The binder covered a largely helical surface of the DUF2383 domain-containing protein from Eubacteriales, where methionines and aromatic rings lay among charged and hydroxyl-bearing side chains. It was a helical minibinder of 69 residues. All structures and effects described here came from comparing computed models, and none was measured.

Target sequence: MQLSQKEKMLLEDLKSHEQMFAQKCSEFANQAQDPQLKQIFQNMAQHEQQHVRKIDQSLSQTSGTSGQSQGMTGQKDSMLCHDMLSTEKYLSGAYNTVIFEIQDTSLRQDLNSIQSEKQRQGEEIFRYMQSKGMYTVH

Starting binder: NRREFARRARALRRAARRYRRREDLDTADRVFEAYFALKNFARHAGMEGELNRFLRERADPVVRFMRLR

Predicted starting complex, target first:
């Protein structure tokens, strides 16, 4: 299967975001104070590494090395959850946009599966927040 | 380009202030939306250097934390 230049550009953009997200998941697992939240973020980091590899296969590229952490230290668990949920929402939207541009049905299905996993990850974080009283609706 | 960058940077600053007051998911989403609008503009306008400088020197600390990285 051959990718158009537009498709390559869109997939490379998705890959870049997934690489940064995988790194963020690992960093947040280290920062989280509650062991339950650490485990959630550790599992997410593992899944995000798989997502990067899947996109790499479509691009005929190898996974790159992880980047360096650049961020503030010492954030409370509720802020970590807010950040992760907003990040998942952003990435899910990016997948939605890219999927409509892909010609190959099999690749569309792969991207759709990754997007569905992001929705499940978001639900897990949301339920964690509810269980800890971190969720506020305005 | 510089004027539009400044406009988006101001919008991001306002979103961050709202998040600091409320600390809820809705205002967190507004920070992310504003951040990525600025980032996407900077990328297409060739202003990534200006974005990195803004994030390092002028952005609210919550923005530096909550961006995708």
């Amino acid at each position: 299967m051959q990718l158009s230049q537009k498709e390559k550009m869109l997939l490379e953009d998705l890959k870049s975001h997934e690489q940064m997200f995988a790194q963020k998941c690992s960093e947040f697992a280290n920062q989280a104070q509650d062991p339950q939240l650490k485990q959630i973020f550790q599992n997410m980091a593992q899944h995000e590494q798989q997502h990067v590899r899947k996109i790499d296969q479509s691009l005929s590229q190898t996974s790159g090395t992880s980047g360096q952490s650049q961020g503030m230290t010492g954030q409370k668990d509720s802020m970590l959850c807010h950040d992760m949920l907003s990040t998942e929402k952003y990435l899910s939207g990016a997948y939605n946009t890219v999927i409509f541009e892909i010609q190959d049905t099999s690749l569309r299905q792969d991207l759709n599966s990754i997007q569905s996993e992001k929705q499940r990850q978001g639900e897990e974080i949301f339920r964690y927040m509810q269980s800890k009283g971190m969720y506020t609706v305005h | 380009n510089r004027r539009e960058f400044a406009r988006r940077a101001r919008a991001l600053r306002r979103a961050a202030r709202r998040y600091r007051r409320r600390e809820d998911l809705d205002t967190a989403d507004r920070v992310f939306e504003a951040y990525f609008a600025l980032k996407n503009f900077a990328r297409h306008a060739g202003m990534e250097g200006e974005l990195n400088r803004f994030l390092r020197e002028r952005a609210d600390p919550v923005v530096r934390f909550m961006r995708l990285r």

The binder's second and fourth helices supplied most of the starting interface. Each candidate was made from, and compared with, the best design up to that point, called the parent sequence.

## Candidate 1: Glu23His

Glu23, in a binder loop, formed a salt bridge with target Lys76. Swapping it for histidine was expected to lower affinity for the target. The variant could not be placed reliably, perhaps because a mostly neutral imidazole is a poor substitute for a carboxylate beside lysine.

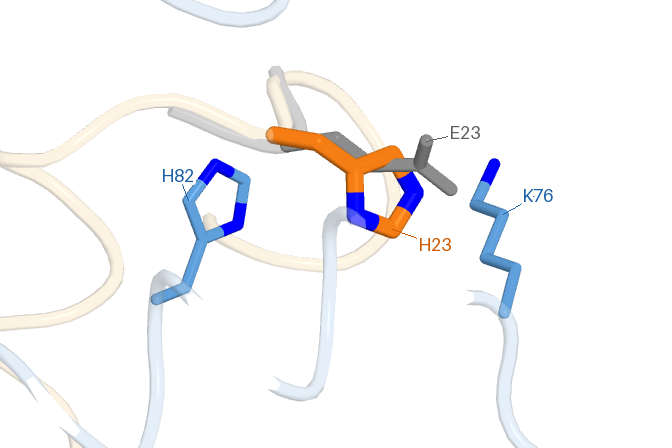
Glu23His is overlaid on the parent pose near target Lys76 and His82, with the old side chain gray, the new one orange and target residues blue. Only one of the repeated predictions is pictured each time, with dashes for its possible hydrogen bonds; a bond that most other predictions lack is treated as absent in the text.

## Candidate 2: Arg69Met

The binder's terminal Arg69 lay against target Met20, paired with Glu27 and hydrogen-bonded to the Gln70 backbone. With methionine there, predicted binding went down. No dependable pose emerged, and the loss of the charge facing Glu27 was a plausible cause.

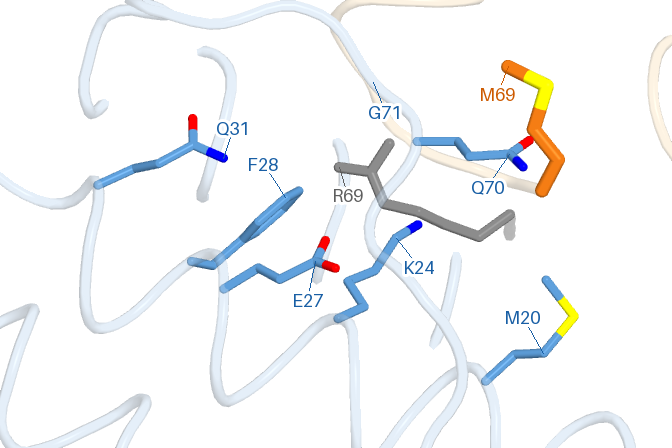
Arg69Met is overlaid on the parent pose beside target Met20, Glu27 and Gln70.

## Candidate 3: Phe65Arg

Phe65, on the binder's fourth helix, nestled among target Phe28, Met72, Gln75, Met79, Leu80 and Asp83. The arginine swap reduced modelled binding and left the docking uncertain. This largely nonpolar patch probably could not repay the cost of stripping water from a charged group.

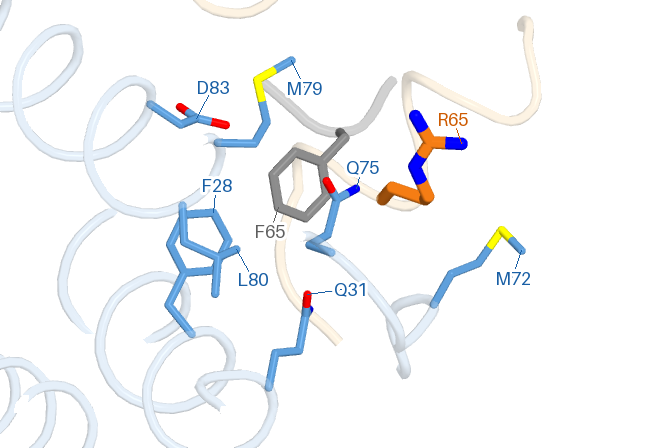
Phe65Arg is shown among target Phe28, Met72, Met79 and Leu80.

## Candidate 4: Pro61Tyr

Pro61, also on the fourth helix, rested on target Met72. With tyrosine in its place, computed binding deteriorated against the parent sequence. The complex was poorly defined, possibly because the site could not accommodate a large ring.

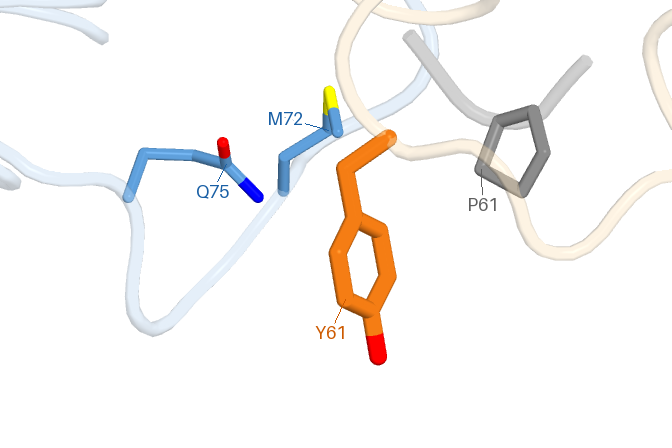
Pro61Tyr is shown beside target Met72 and Gln75.

## Candidate 5: Arg22Leu/Pro61Phe

These swaps replaced Arg22, a first-helix residue with no lasting target contact, and the proline resting on target Met72. Of parent and variant, the better predicted binder was the parent. The variant had no trustworthy pose. A second aromatic ring faring poorly at position 61 suggested a need for proline's size or backbone shape, although the leucine may have contributed.

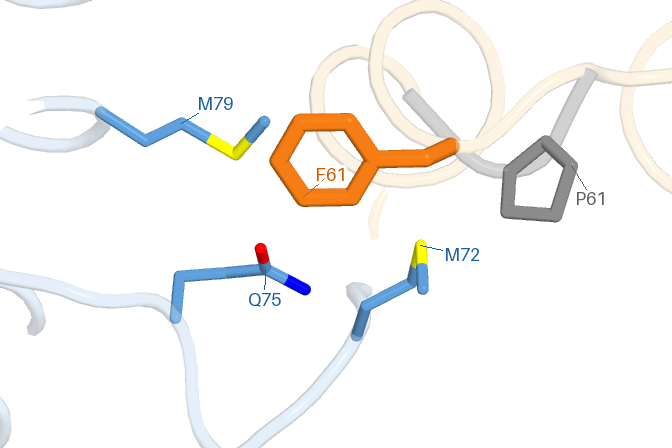
Pro61Phe is overlaid on the parent pose near target Met72, Gln75 and Met79.

## Candidate 6: Lys39Tyr/Arg67Phe

Lys39, on the binder's second helix, had no regular partner, while the backbone of Arg67, on the fourth, hydrogen-bonded to target Lys24. Together the swaps were expected to raise affinity greatly, and this candidate became the parent sequence.

Tyr39 lay against target His17, and Phe67 grazed target Met20. Elsewhere, binder Phe65, Leu68 and Arg69 lost their respective contacts with target Asp83, His17 and Gln70, and Arg69 came near the like charge of target Lys24. Ring packing on histidine offered a plausible source of the gain, but neither swap was tried alone.

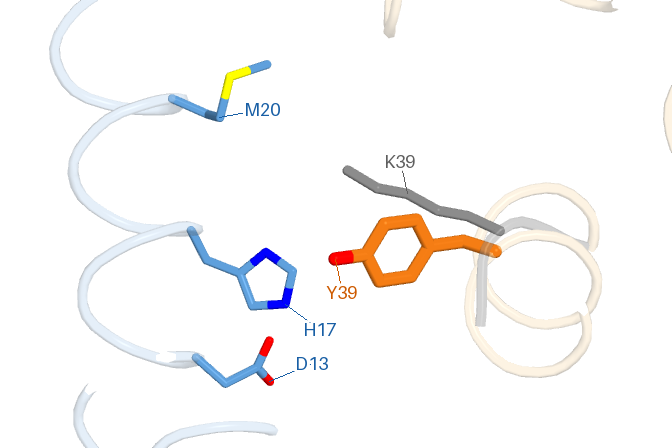
Lys39Tyr is shown with target Asp13, His17 and Met20.

## Candidate 7: Arg69Val

Binder Arg69 still touched target Met20 and formed a salt bridge with Glu27, despite the nearby Lys24. When it became valine, predicted binding fell. Valine packed against target Met20 and Gln23 but offered Glu27 no charge. As with methionine, nonpolar surface seemed a poor exchange for the ion pair.

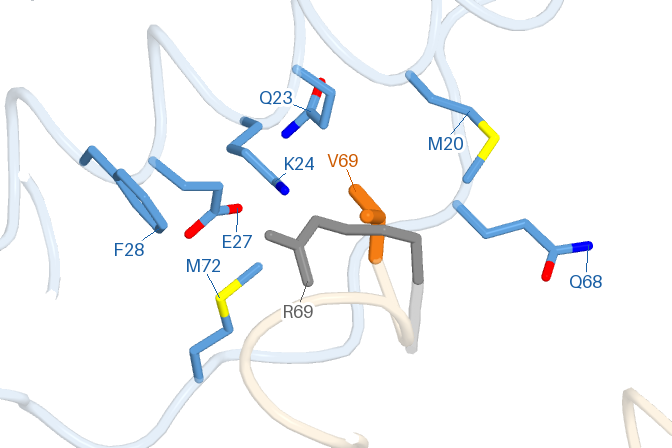
Arg69Val is shown with target Met20, Gln23, Lys24 and Glu27.

## Candidate 8: Leu25Lys/Ala28Val

On the binder's second helix, Leu25 sat against target His82, Leu85, Met129 and Tyr135, and Ala28 brushed His82 and Ser86. The paired swaps sharply reduced modelled binding, and no clear pose remained. A charge in a nonpolar patch, a branched side chain in a tight space, or both could have been responsible.

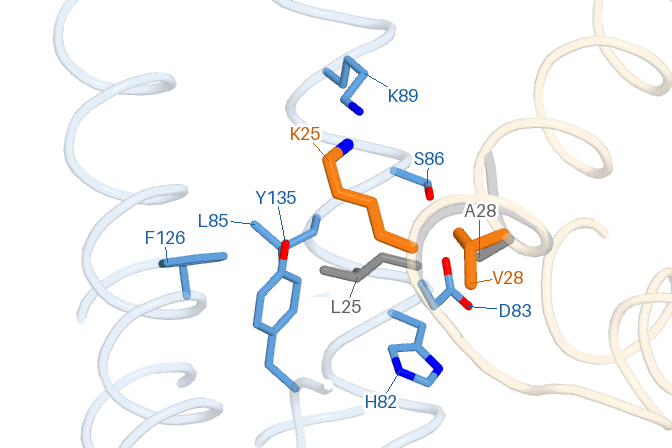
Leu25Lys/Ala28Val is overlaid on the parent pose near target His82, Leu85, Ser86 and Tyr135.

## Candidate 9: Asp24Gln

Asp24, in the loop just before the binder's second helix, only skimmed target His82. With glutamine there, computed binding deteriorated severely. Gln24 made no persistent target contact, and so small a change in contacts did not explain the loss. Aspartate often caps the start of a helix, a role that the longer glutamine may have filled poorly.

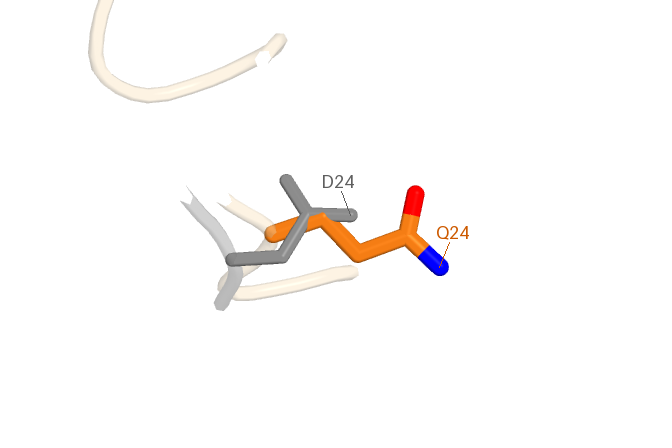
Asp24Gln is shown with the parent binder overlaid on the new pose and no target residue near enough to draw.

## Candidate 10: Ala28Ser

Binder Ala28 lay in light contact with target His82 and Ser86. Between the parent and the serine variant, the better predicted binder was the variant, which was carried forward. Ser28 packed against His82 and hydrogen-bonded to its backbone and to Ser86. The hydroxyl apparently reached these polar partners while adding little bulk.

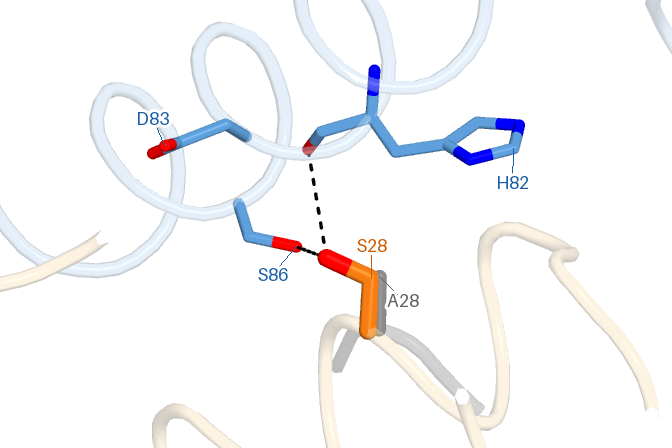
Ala28Ser is shown with target His82, Asp83 and Ser86.

## Candidate 11: Asp24Thr/Leu68Trp

Of these binder loop residues, Asp24 grazed target His82 and Leu68 no longer had a regular partner. The swaps were expected to leave affinity essentially intact, and the parent sequence was kept. Thr24 still grazed His82, Trp68 found no lasting contact, and binder Met66 lost its packing on target Met79. Threonine also caps helices well, which fitted the proposed role of position 24.

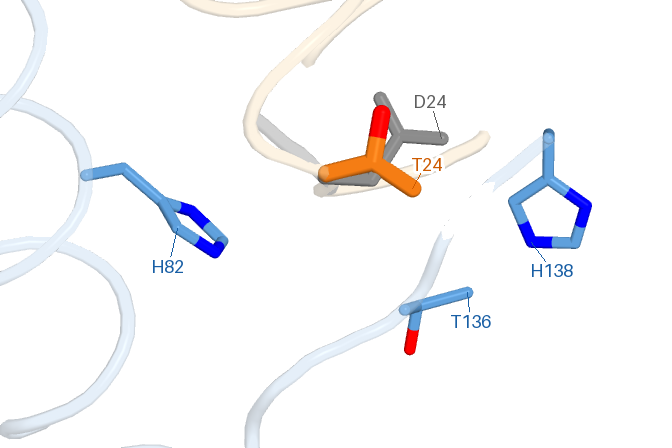
Asp24Thr is shown with target His82, Thr136 and His138.

## Candidate 12: Met66Arg/Leu68Pro

Met66, on the binder's fourth helix, lay against target Met79 and Asp83 and hydrogen-bonded through its backbone to Lys24, while Leu68 was unengaged. With both swaps made, predicted binding dropped steeply.

Arg66 kept the Lys24 and Asp83 contacts but lost Met79, and Pro68 brushed target Ser69. Binder Arg69 no longer lay near target Lys24 or paired with Glu27. Proline may have redirected the tail, or the new charge may have disturbed its surroundings; the effects could not be separated.

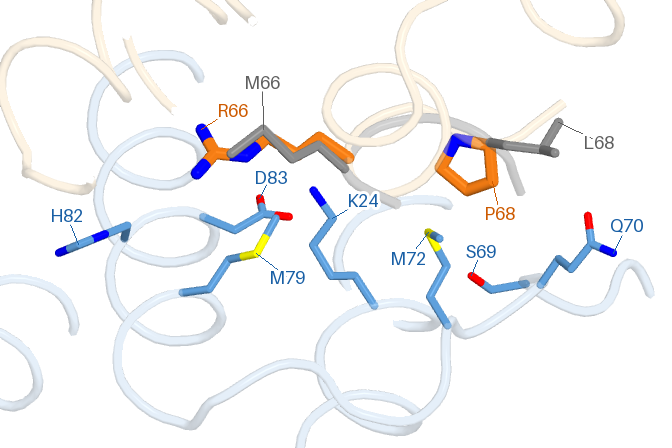
Met66Arg/Leu68Pro is shown with target Lys24, Ser69, Met79 and Asp83.

## Candidate 13: Asp24Pro

Here proline replaced binder Asp24, with its glancing contact on target His82. The swap greatly reduced modelled binding and left the pose unresolved. Proline restricts the backbone and has no polar side chain to cap a helix, so local structure was again the likely issue.

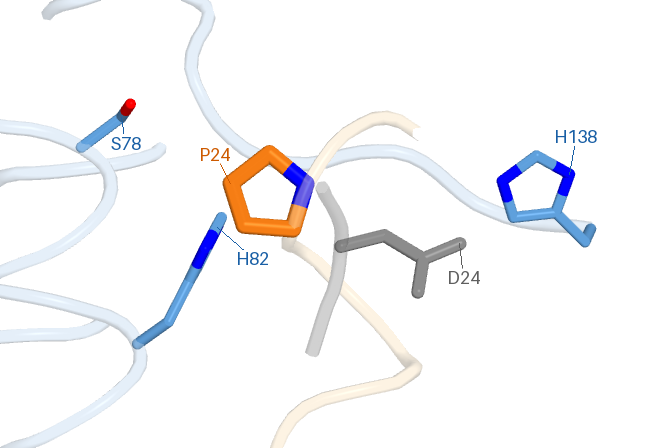
Asp24Pro is overlaid on the parent pose near target Ser78, His82 and His138.

## Candidate 14: Glu23Gly/Leu25Ala

Binder Glu23 paired with target Lys76, and Leu25 rested on target His82 and Leu85. With both cut back, computed binding deteriorated markedly. The binder found no settled position, presumably because it had given up an ion pair and nonpolar packing at once, though the share of each was unknown.

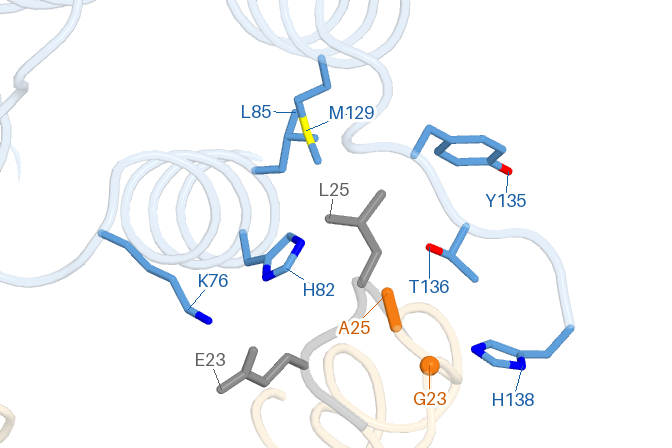
Glu23Gly/Leu25Ala is overlaid on the parent pose near target Lys76, His82 and Leu85.

## Candidate 15: Ser28Leu

Binder Ser28 hydrogen-bonded to target Ser86 and the His82 backbone. Of the parent and the leucine variant, the better predicted binder was by far the parent. The variant could not be docked reliably. Leucine lacks the hydroxyl, but alanine had been tolerated without one, so crowding against the target helix probably added to the loss.

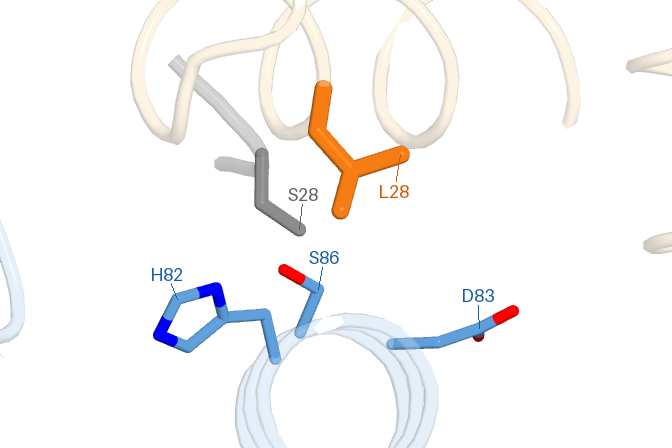
Ser28Leu is shown with target His82, Asp83 and Ser86.

## Candidate 16: Leu68Phe

Leu68, in the binder's tail, had no consistent target contact. Phenylalanine there was expected to leave affinity about unchanged and was not retained. Like tryptophan, it found no steady partner, and binder Met66 again lost contact with target Met79. A larger ring here seemed to have little to grip.

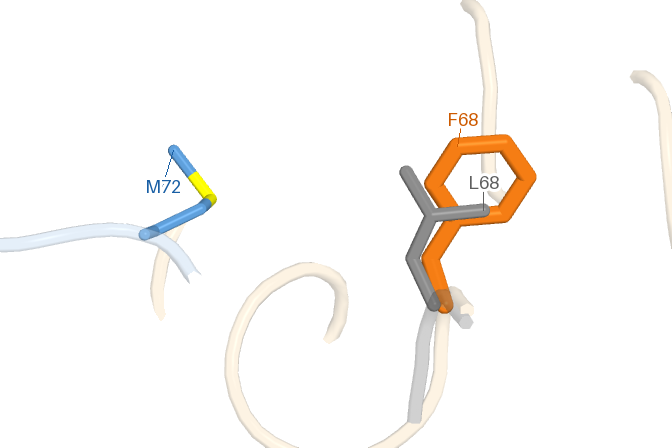
Leu68Phe is shown with target Met72.

## Candidate 17: Asp29Leu/Arg69Met

Asp29, on the binder's second helix, hydrogen-bonded to target Ser86 and formed a salt bridge with Lys89. Binder Arg69 lay along target Gln23 and Lys24 and paired with Glu27. When both became nonpolar, predicted binding fell heavily. No convincing pose remained, probably reflecting the lost polar pairings, although the contribution of Asp29Leu was not isolated.

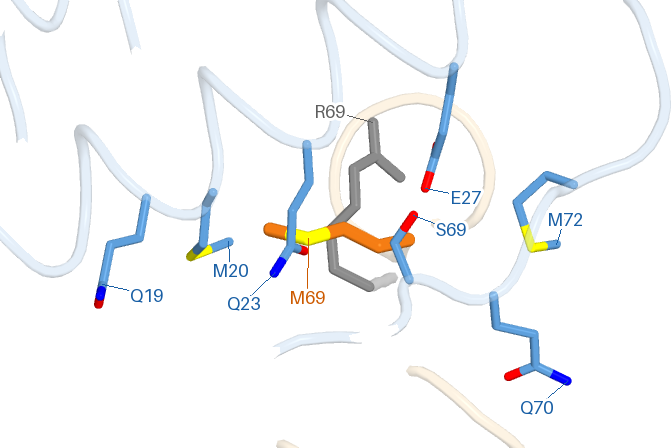
Arg69Met is overlaid on the parent pose near target Met20, Gln23 and Glu27.

## The resulting interface

The best design overall was candidate 10, carrying Ala28Ser/Lys39Tyr/Arg67Phe. Its predicted binding was far better than that of the starting binder, and its interface was modelled with confidence.

Final binder: NRREFARRARALRRAARRYRRREDLDTSDRVFEAYFALYNFARHAGMEGELNRFLRERADPVVRFMFLR

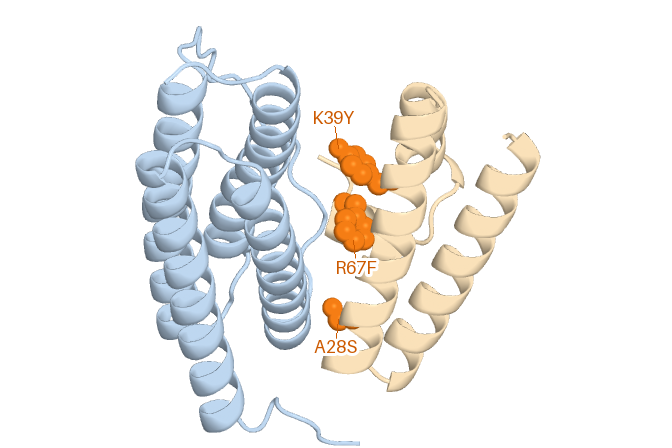
The whole final complex is shown with the target pale blue, the binder pale orange and the side chains that differ from the start as orange spheres.

The predictions favored a binder whose second helix fitted closely along the target from His82 to Tyr90. This meant a nonpolar leucine at binder position 25, a small hydrogen-bonding serine at 28 and an aspartate at 29 facing target Lys89, although positions 25 and 29 were changed only in paired swaps. On the fourth helix, they favored phenylalanine at 65 in the patch around target Phe28, Met79 and Leu80, with proline at 61 and probably methionine at 66. Tyr39 and Phe67 were favored as a pair, and Glu23 and Arg69 supplied opposite charges for target Lys76 and Glu27.

Other contacts in the final model were never varied: binder Tyr19 and Val62 on target Met79, Phe32 on target Asp83, Ser86 and Thr87, Phe36 on target Tyr90, and Arg43 paired with target Asp13.

Larger rings at binder position 68 brought no predicted benefit. The models argued against bulk at 28, aromatic rings at 61, a positive charge in place of nonpolar packing and removal of the salt bridges tested. They also favored keeping a short polar residue, aspartate or threonine, at 24, even though it scarcely met the target.